# Tuning a nanobody against a HigA antidote protein

The target was an addiction module antidote protein of the HigA family, from Prevotellaceae.

Target sequence: MITLKDVDPNMIANNLTPQHVSAPGYLLADEIAERGITVERFAQLTGIDAESLRGIIDGQAPITPAHAMIFEAALGIRANIWLGLQADYDMQKERSNKSFVERLRSIRKIAAVL

Starting nanobody, numbered sequentially along the chain: EVQLLESGGGEVQPGGSLRLSCAASGFTLSSYRMSWYRQAPGKQREWVSIILPRGFIFYAESVKGRFTISRDNAKNTLYLQMSSLRAEDTAVYYCARIRRGAGLDFGENRVAYWGQGTLVTVKP

Modelled complex:
């Protein structure tokens, strides 16, 4: 089995356009679909309410450690894979936030004179 | 009839680049998990990379940072862009359509259809 902790976010982009990392909920949706079950059935099986699952699948809500442990139990994909994917997605979102990037540049200028 | 036809193999110097293509027919490529595998002489066939229908991508550690999988849905074609090639990348490369319900297990027994293979030789 190949784990995603070894996947560099810059390697996920796969064309001539800017690289990006997909929300980890898209992997969840794909795994559920491959197994022929609905989000509603997965909610019943895991005890996670269906709206929370849809939020994760749509990229609107993060995968928490509790989610990752439940997904490992239900799907056999290790919790650290889910959490690593979430971390990569969150980092990509922050890097695309121009005001935050400018703040980081300010911090680097201050640190350079410390 | 499902067919997978690889092309783009050849000889290359260390550090060089090649782009492999896999023309798919008989199915919509973007509806399936599509993968590249390779087999070096005397070795077991090993998984290289996979792209999922929703565009999620995974790489084997040995090719991370050097290979890029992609697809062109209009041409129904899968690609593997290889760069920084090394002698250990010498192998026959195979395009594969992954069986439904295979999960994230990339073993050969999860493959439904194989291409014919294309040889990549990286000179010593």
């Amino acid at each position: 089995m190949i784990t995603l902790k070894d996947v560099d976010p810059n390697m996920i982009a796969n064309n001539l356009t800017p690289q990006h990392v997909s929300a980890p909920g898209y992997l969840l949706a794909d795994e559920i679909a491959e197994r022929g079950i609905t989000v509603e059935r997965f909610a019943q099986l895991t005890g996670i309410d269906a709206e929370s699952l849809r939020g994760i699948i749509d990229g609107q809500a993060p995968i928490t450690p509790a989610h990752a442990m439940i997904f490992e139990a239900a799907l056999g994909i290790r919790a650290n894979i889910w959490l690593g994917l979430q971390a990569d997605y969150d980092m990509q979102k922050e890097r695309s936030n121009k005001s935050f990037v400018e703040r980081l540049r300010s911090i680097r200028k201050i640190a350079a004179v410390l | 009839e499902v067919q997978l036809l690889e092309s783009g193999g050849g000889e290359v110097q260390p550090g060089g680049s090649l782009r492999l293509s896999c023309a798919a027919s008989g199915f919509t490529l973007s509806s399936y998990r599509m993968s590249w595998y390779r087999q070096a002489p005397g070795k077991q066939r090993e998984w290289v990379s996979i792209i999922l229908p929703r565009g999620f991508i995974f790489y084997a550690e040995s090719v991370k940072g050097r290979f890029t999988i992609s697809r062109d849905n209009a041409k129904n074609t899968l690609y593997l862009q290889m760069s920084s090639l090394r002698a250990e990348d010498t192998a026959v490369y195979y395009c594969a359509r992954i069986r439904r319900g295979a999960g994230l297990d990339f073993g050969e027994n999860r493959v439904a259809y194989w291409g014919q293979g294309t040889l990549v030789t990286v000179k010593p």

All structures and binding effects described here were computed, not measured.

## Mutant 1

The starting nanobody, the first baseline, received R to Q at position 33 in CDR1 and G to Y at position 103 in CDR3. R33 had formed salt bridges with target D30, E31 and E34, while G103 had grazed target E31.

The pair was predicted to be harmful and was dropped. No reliable binding arrangement emerged. Losing a positive charge beside an acidic helix may have hurt, as may crowding from the tyrosine.

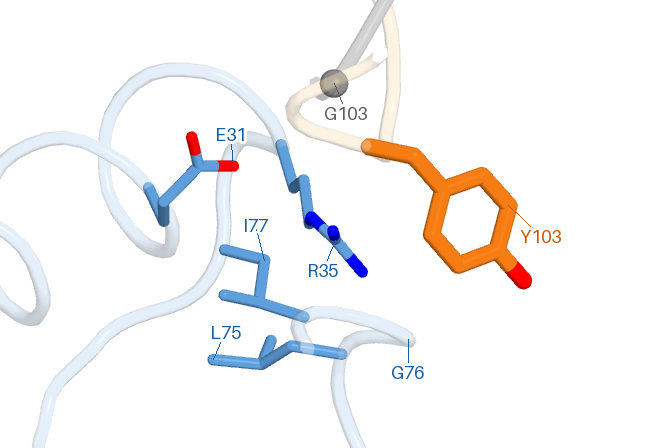
G to Y at position 103 near target E31, R35 and I77, with the old residue gray, the new one orange and target residues blue. Only one of the repeated predictions is pictured each time, with dashes for its possible hydrogen bonds; the text follows the consensus of the predictions, so the two can differ.

## Mutant 2

This mutant combined L to M at position 52, A to L at position 102, L to Y at position 104 and E to G at position 108. Binder L52 had rested on target D30 and binder L104 on target I77; the others had no lasting contacts.

The combination was predicted to be harmful, so the baseline stood. The nanobody could not be placed with confidence, leaving the cause unresolved.

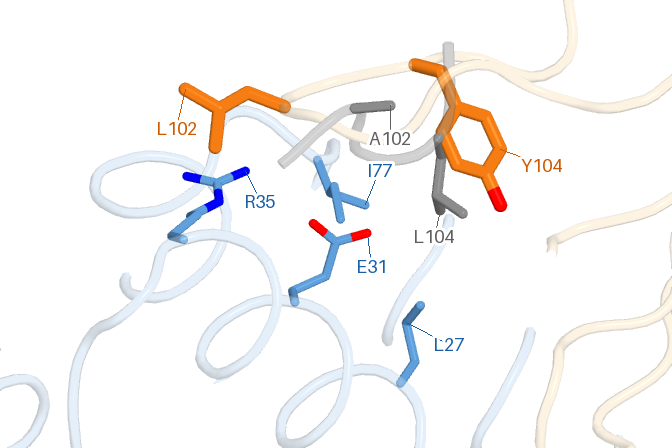
L to Y at position 104 and A to L at position 102, with target L27, E31, R35 and I77.

## Mutant 3

R to Y at position 33 came with F to W at position 106. R33 had paired with the target's acidic helix, whereas F106 had no steady partner.

Predicted to be harmless but no improvement, the mutations were not kept. In a shifted pose, binder Y33 lay against target D30, E31 and E34, hydrogen bonding to E31 and the backbone of D30. Binder W106 found no partner, but P53, R54 and G101 gained contacts. These interactions plausibly offset the lost salt bridges.

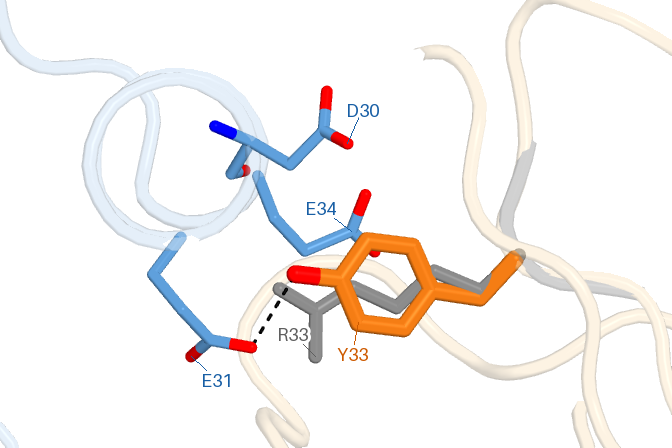
R to Y at position 33 beside target D30, E31 and E34, with the old binder overlaid on the new pose.

## Mutant 4

CDR2 received F to L at position 56 and F to Y at position 58. F56 had leaned on target S22, P24, L27 and L85, and F58 on target L27.

These mutations were predicted to be harmful and were set aside. Without a dependable pose, any reason is tentative, though a tyrosine hydroxyl can be costly to bury among nonpolar side chains.

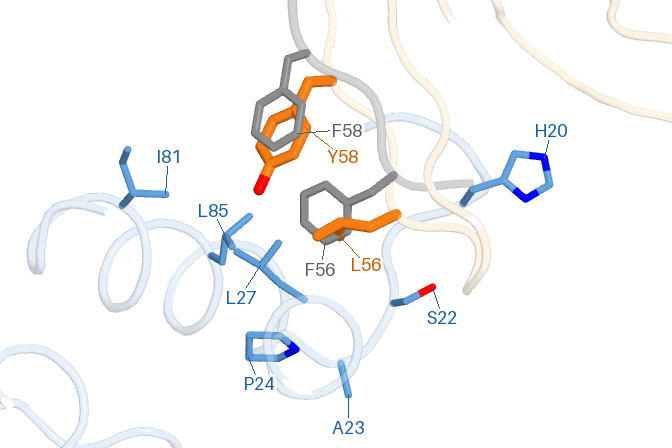
F to L at position 56 and F to Y at position 58, with target S22, P24, L27, I81 and L85.

## Mutant 5

The same phenylalanines, both in contact with target L27, were changed differently: F to V at position 56 and F to I at position 58.

This pair was predicted to be very helpful and became the baseline. The nanobody moved, setting V56 against target Y26, L27 and L85, and I58 against target L27, I81 and L85. Binder F106 reached target I81 and binder K64 formed a salt bridge with target D88, although binder R33 lost its bridge to target E34. Compact, branched side chains probably fitted this hydrophobic patch better than two rings had.

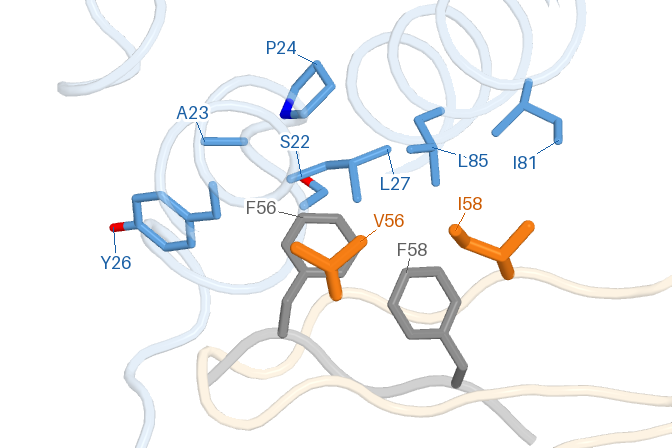
F to V at position 56 and F to I at position 58, with target Y26, L27, I81 and L85.

## Mutant 6

Next came L to S at position 52 and P to E at position 53. L52 had sat against target D30, which P53 had only brushed.

The result was predicted to be very harmful, and the baseline was retained. Binder S52 hydrogen bonded to target D30 in an altered pose, but binder E53 lay close to target D30 and E34. Repulsion among these carboxylates likely outweighed the new bond.

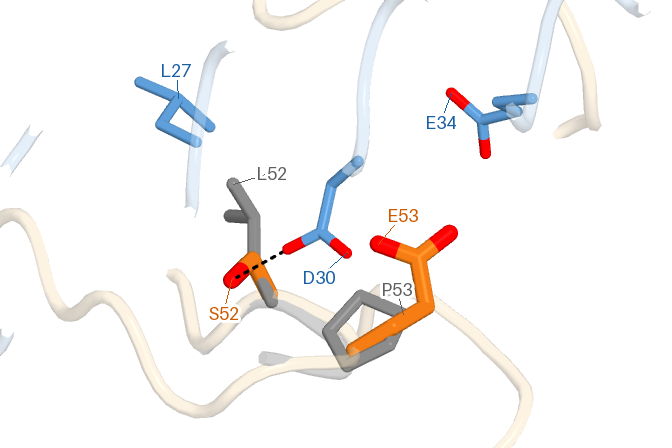
P to E at position 53 and L to S at position 52 near target L27, D30 and E34, with the old binder overlaid on the new pose.

## Mutant 7

This mutant carried V to F at position 56, I to F at position 58, A to L at position 102 and N to R at position 109. V56 and I58 had covered the target's hydrophobic patch, A102 had skimmed target E34, and N109 had no stable contact.

The set was discarded, having been predicted to be very harmful. No trustworthy pose was found. Restoring both rings probably undid the fit gained in mutant 5, though the CDR3 mutations may have contributed.

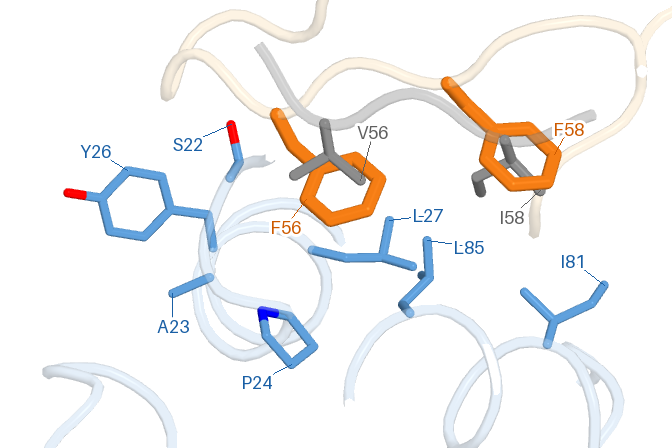
V to F at position 56 and I to F at position 58, with target Y26, L27, I81 and L85.

## Mutant 8

P to N at position 53 was paired with A to V at position 102. The old residues had lightly touched target D30 and E34, respectively.

Together they were predicted to be helpful, and both entered the baseline. Binder N53 only grazed target D30 and E34, and V102 grazed the latter, so their own contacts explained little. Elsewhere, binder I58 left target L85, while binder R100 gained packing and a salt bridge with target E34, suggesting an indirect benefit.

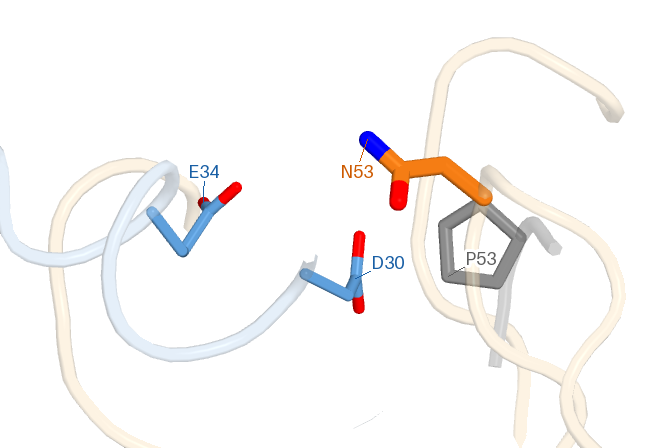
P to N at position 53 beside target D30 and E34.

## Mutant 9

The mutations were R to D at position 54 and G to E at position 101. R54 had rested on target D30, and the backbone of G101 had hydrogen bonded to target E34.

They were predicted to be very harmful and were not adopted. The binding geometry was uncertain, but both added negative charge where the binder had faced acidic residues, making repulsion a likely cause.

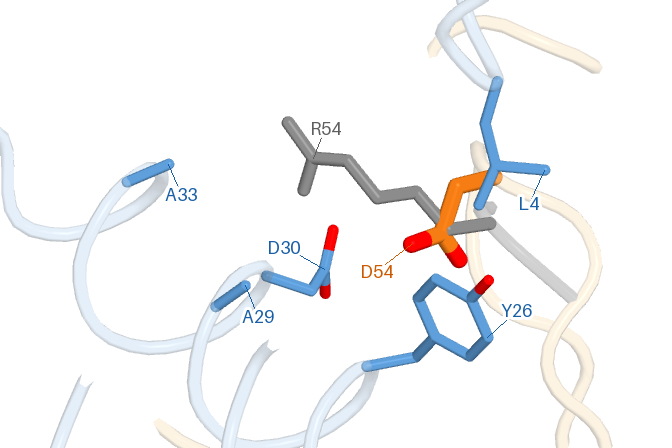
R to D at position 54 near target Y26, A29 and D30.

## Mutant 10

This mutant joined L to M at position 52, N to P at position 53, I to T at position 57 and G to E at position 107. L52 had contacted target D30. N53 had brushed target D30 and E34, I57 had brushed target H20 and L85, and G107 had no regular partner.

Predicted to be helpful, the set became the baseline. The pose shifted, with binder M52 spanning target L27, D30 and E31, and binder P53 meeting D30. Binder R54 gained a backbone hydrogen bond to target D30, and binder R33 traded its salt bridge with target D30 for one with E34. Since binder T57 and E107 made little or no contact, methionine's flexible reach was a plausible contributor, though it was never tested alone.

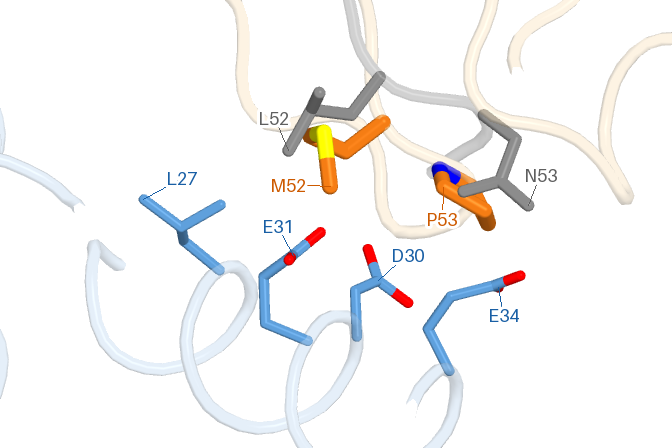
L to M at position 52 and N to P at position 53, with target L27, D30, E31 and E34.

## Mutant 11

Here the mutations were M to L at position 52, R to K at position 54, V to F at position 56 and E to G at position 107. M52 had spanned target L27, D30 and E31. R54 had lain along target Y26, A29 and D30, holding D30 by a salt bridge and a backbone hydrogen bond. V56 had occupied the hydrophobic patch, and E107 had no steady contact.

The mutant was predicted to be very harmful and went no further. In the changed pose, binder L52 reached only target D30, and binder K54 had no lasting contact. Binder F56 met target S22, P24, Y26 and L85, while binder I58 lost target I81. Keeping the charge at position 54 apparently could not preserve the fit amid these changes in shape.

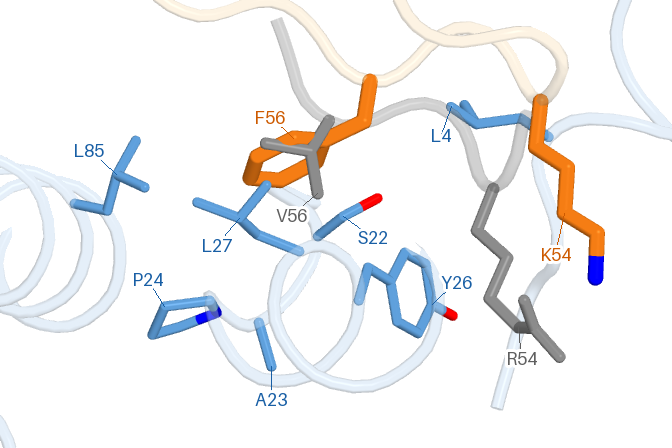
V to F at position 56 and R to K at position 54, with target S22, P24, Y26, L27 and L85.

## Mutant 12

P to N at position 53 accompanied V to A at position 102. P53 had pressed on target D30, and V102 had skimmed target E34.

The baseline stayed, as this pair was predicted to be very harmful. Both new residues made only glancing contacts. As the nanobody moved, its M52 lost target E31, its R54 lost target Y26, and its R33 bridged to target D30 instead of E34. Asparagine had been acceptable alongside valine in mutant 8, so either the valine mattered or the preference at position 53 depended on its neighbours.

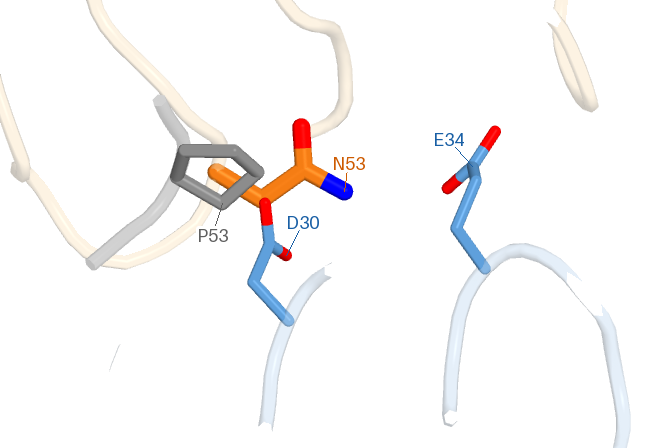
P to N at position 53 with target D30 and E34.

## Mutant 13

This mutant had Y to W at position 59 and R to N at position 100. Y59 had no consistent contact, whereas R100 had lain against target E34 and formed a salt bridge with it.

The effect was predicted to be harmful, and neither mutation was kept. Binder W59 remained unengaged and N100 scarcely reached target E34. With the pose displaced, binder I58 regained target L85, but binder L104 lost target I77. The missing salt bridge was the simplest explanation.

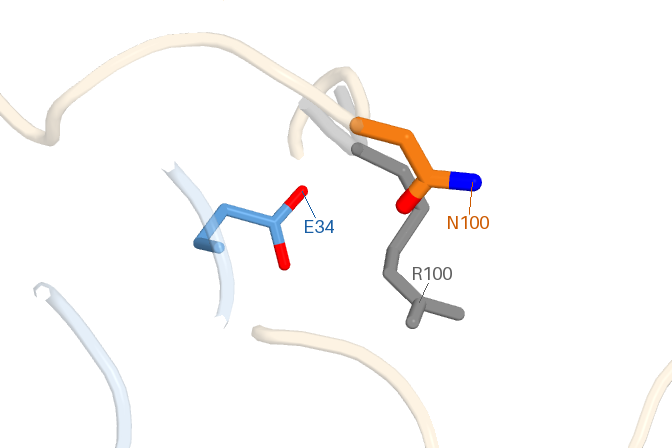
R to N at position 100 beside target E34.

## Mutant 14

R to Y at position 33 was combined with I to K at position 58, G to S at position 101 and V to I at position 102. R33 had bridged to target E31 and E34, and I58 had contacted target L27 and I81. The G101 backbone had bonded to target E34, which V102 had grazed.

This combination was predicted to be very harmful and was abandoned. It gave no convincing pose. Because tyrosine at position 33 had been tolerated in mutant 3, a charged lysine in the hydrophobic patch was a likelier culprit, though the CDR3 mutations could not be excluded.

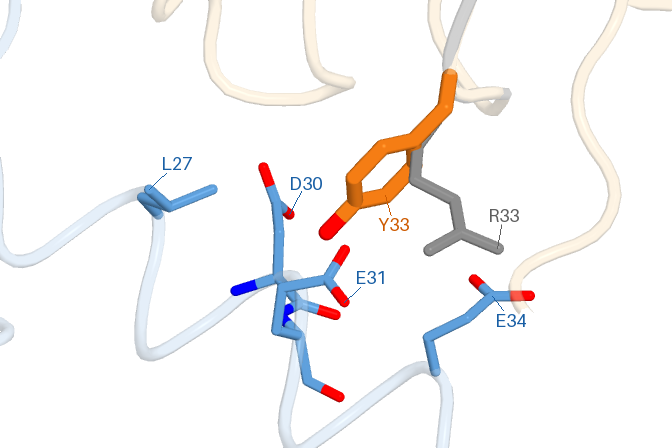
R to Y at position 33 near target L27, D30, E31 and E34, with the mutant overlaid on the baseline's pose.

## Mutant 15

The nanobody received R to L at position 54, V to A at position 56, G to A at position 103 and L to Y at position 104. R54 had gripped target D30, V56 had covered target Y26, L27 and L85, and G103 had brushed target E31 and R35. L104 had touched target I77 and bonded through its backbone to target E31.

Predicted to be very harmful, these mutations left the baseline unchanged. In a shifted pose, binder L54 rested on target A29 and D30 without the polar bonds, and the other new residues made only faint contact. Lost charge pairing and looser hydrophobic packing probably both counted.

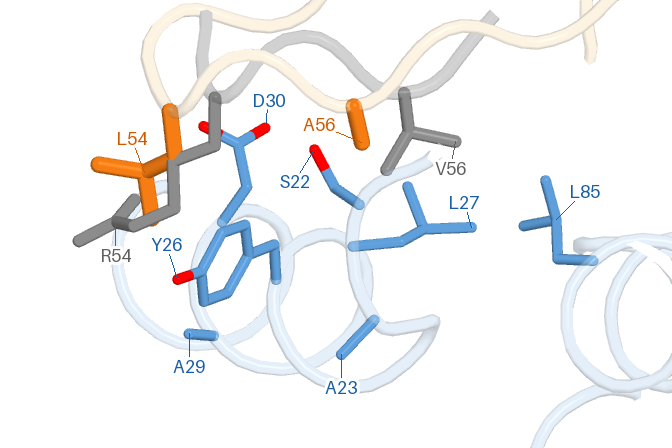
R to L at position 54 and V to A at position 56, with target Y26, L27, A29, D30 and L85.

## Mutant 16

CDR2 took P to G at position 53, R to Y at position 54, G to I at position 55 and T to S at position 57. P53 and R54 had both engaged target D30, while G55 and T57 had grazed target S22 and L85, respectively.

The altered loop was predicted to be very harmful and was not carried forward. Binder I55 met target S22 and Y26, with a backbone hydrogen bond to S22. However, binder Y54 had no stable partner, and G53 and S57 made little contact. The pose also moved, separating binder M52 from target E31 and binder V56 from target L85. The new contacts apparently could not replace the hold around target D30.

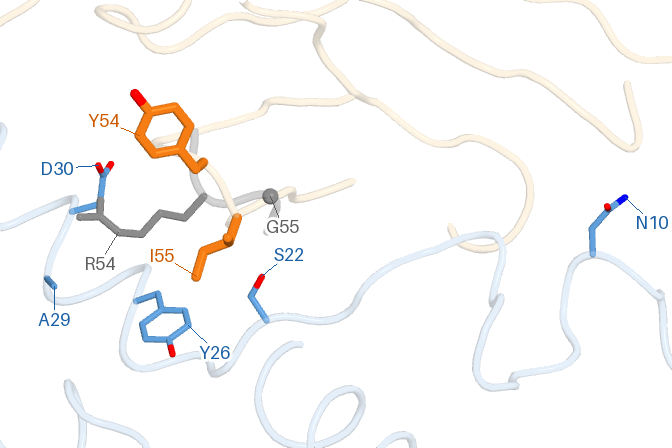
R to Y at position 54 and G to I at position 55, with target S22, Y26, A29 and D30.

## What this target wants from a binder

The best design was mutant 10, predicted to be far better than the start. It carried L to M at position 52, F to V at position 56, I to T at position 57, F to I at position 58, A to V at position 102 and G to E at position 107.

Final nanobody: EVQLLESGGGEVQPGGSLRLSCAASGFTLSSYRMSWYRQAPGKQREWVSIIMPRGVTIYAESVKGRFTISRDNAKNTLYLQMSSLRAEDTAVYYCARIRRGVGLDFEENRVAYWGQGTLVTVKP

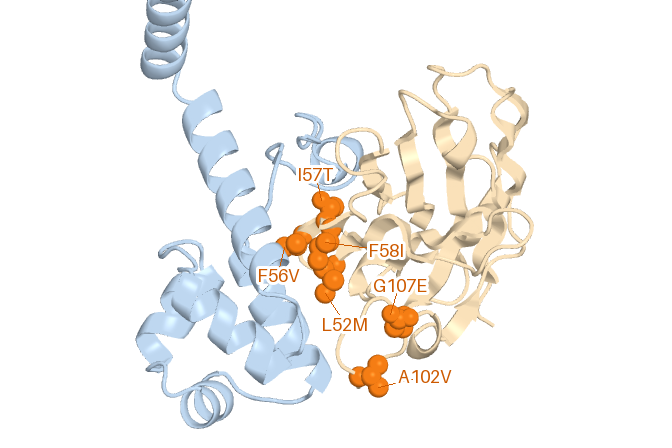
The whole final complex, with the target pale blue, the binder pale orange and side chains that differ from the start as orange spheres.

Opposite the target's acidic D30, E31 and E34, the predictions favored arginines at binder positions 33, 54 and 100, although tyrosine was tolerated at 33 in the starting design. Binder M52 and P53 added packing on that helix, and the backbones of binder G101 and L104 added hydrogen bonds. Valine at 102 accompanied the better designs despite little contact.

Against the target's hydrophobic Y26, L27, I81 and L85, the predictions favored compact, branched side chains, with valine at binder position 56 and isoleucine at 58. Binder L104 and F106 extended this nonpolar cover over target I77 and I81.

The predictions disfavored mutants with acidic residues at binder positions 53, 54 or 101, aromatic rings at 56 and 58, alanine at 56, lysine at 58, or replacements for R54 or R100. Every mutant carried several mutations, so these preferences remain inferences from combinations.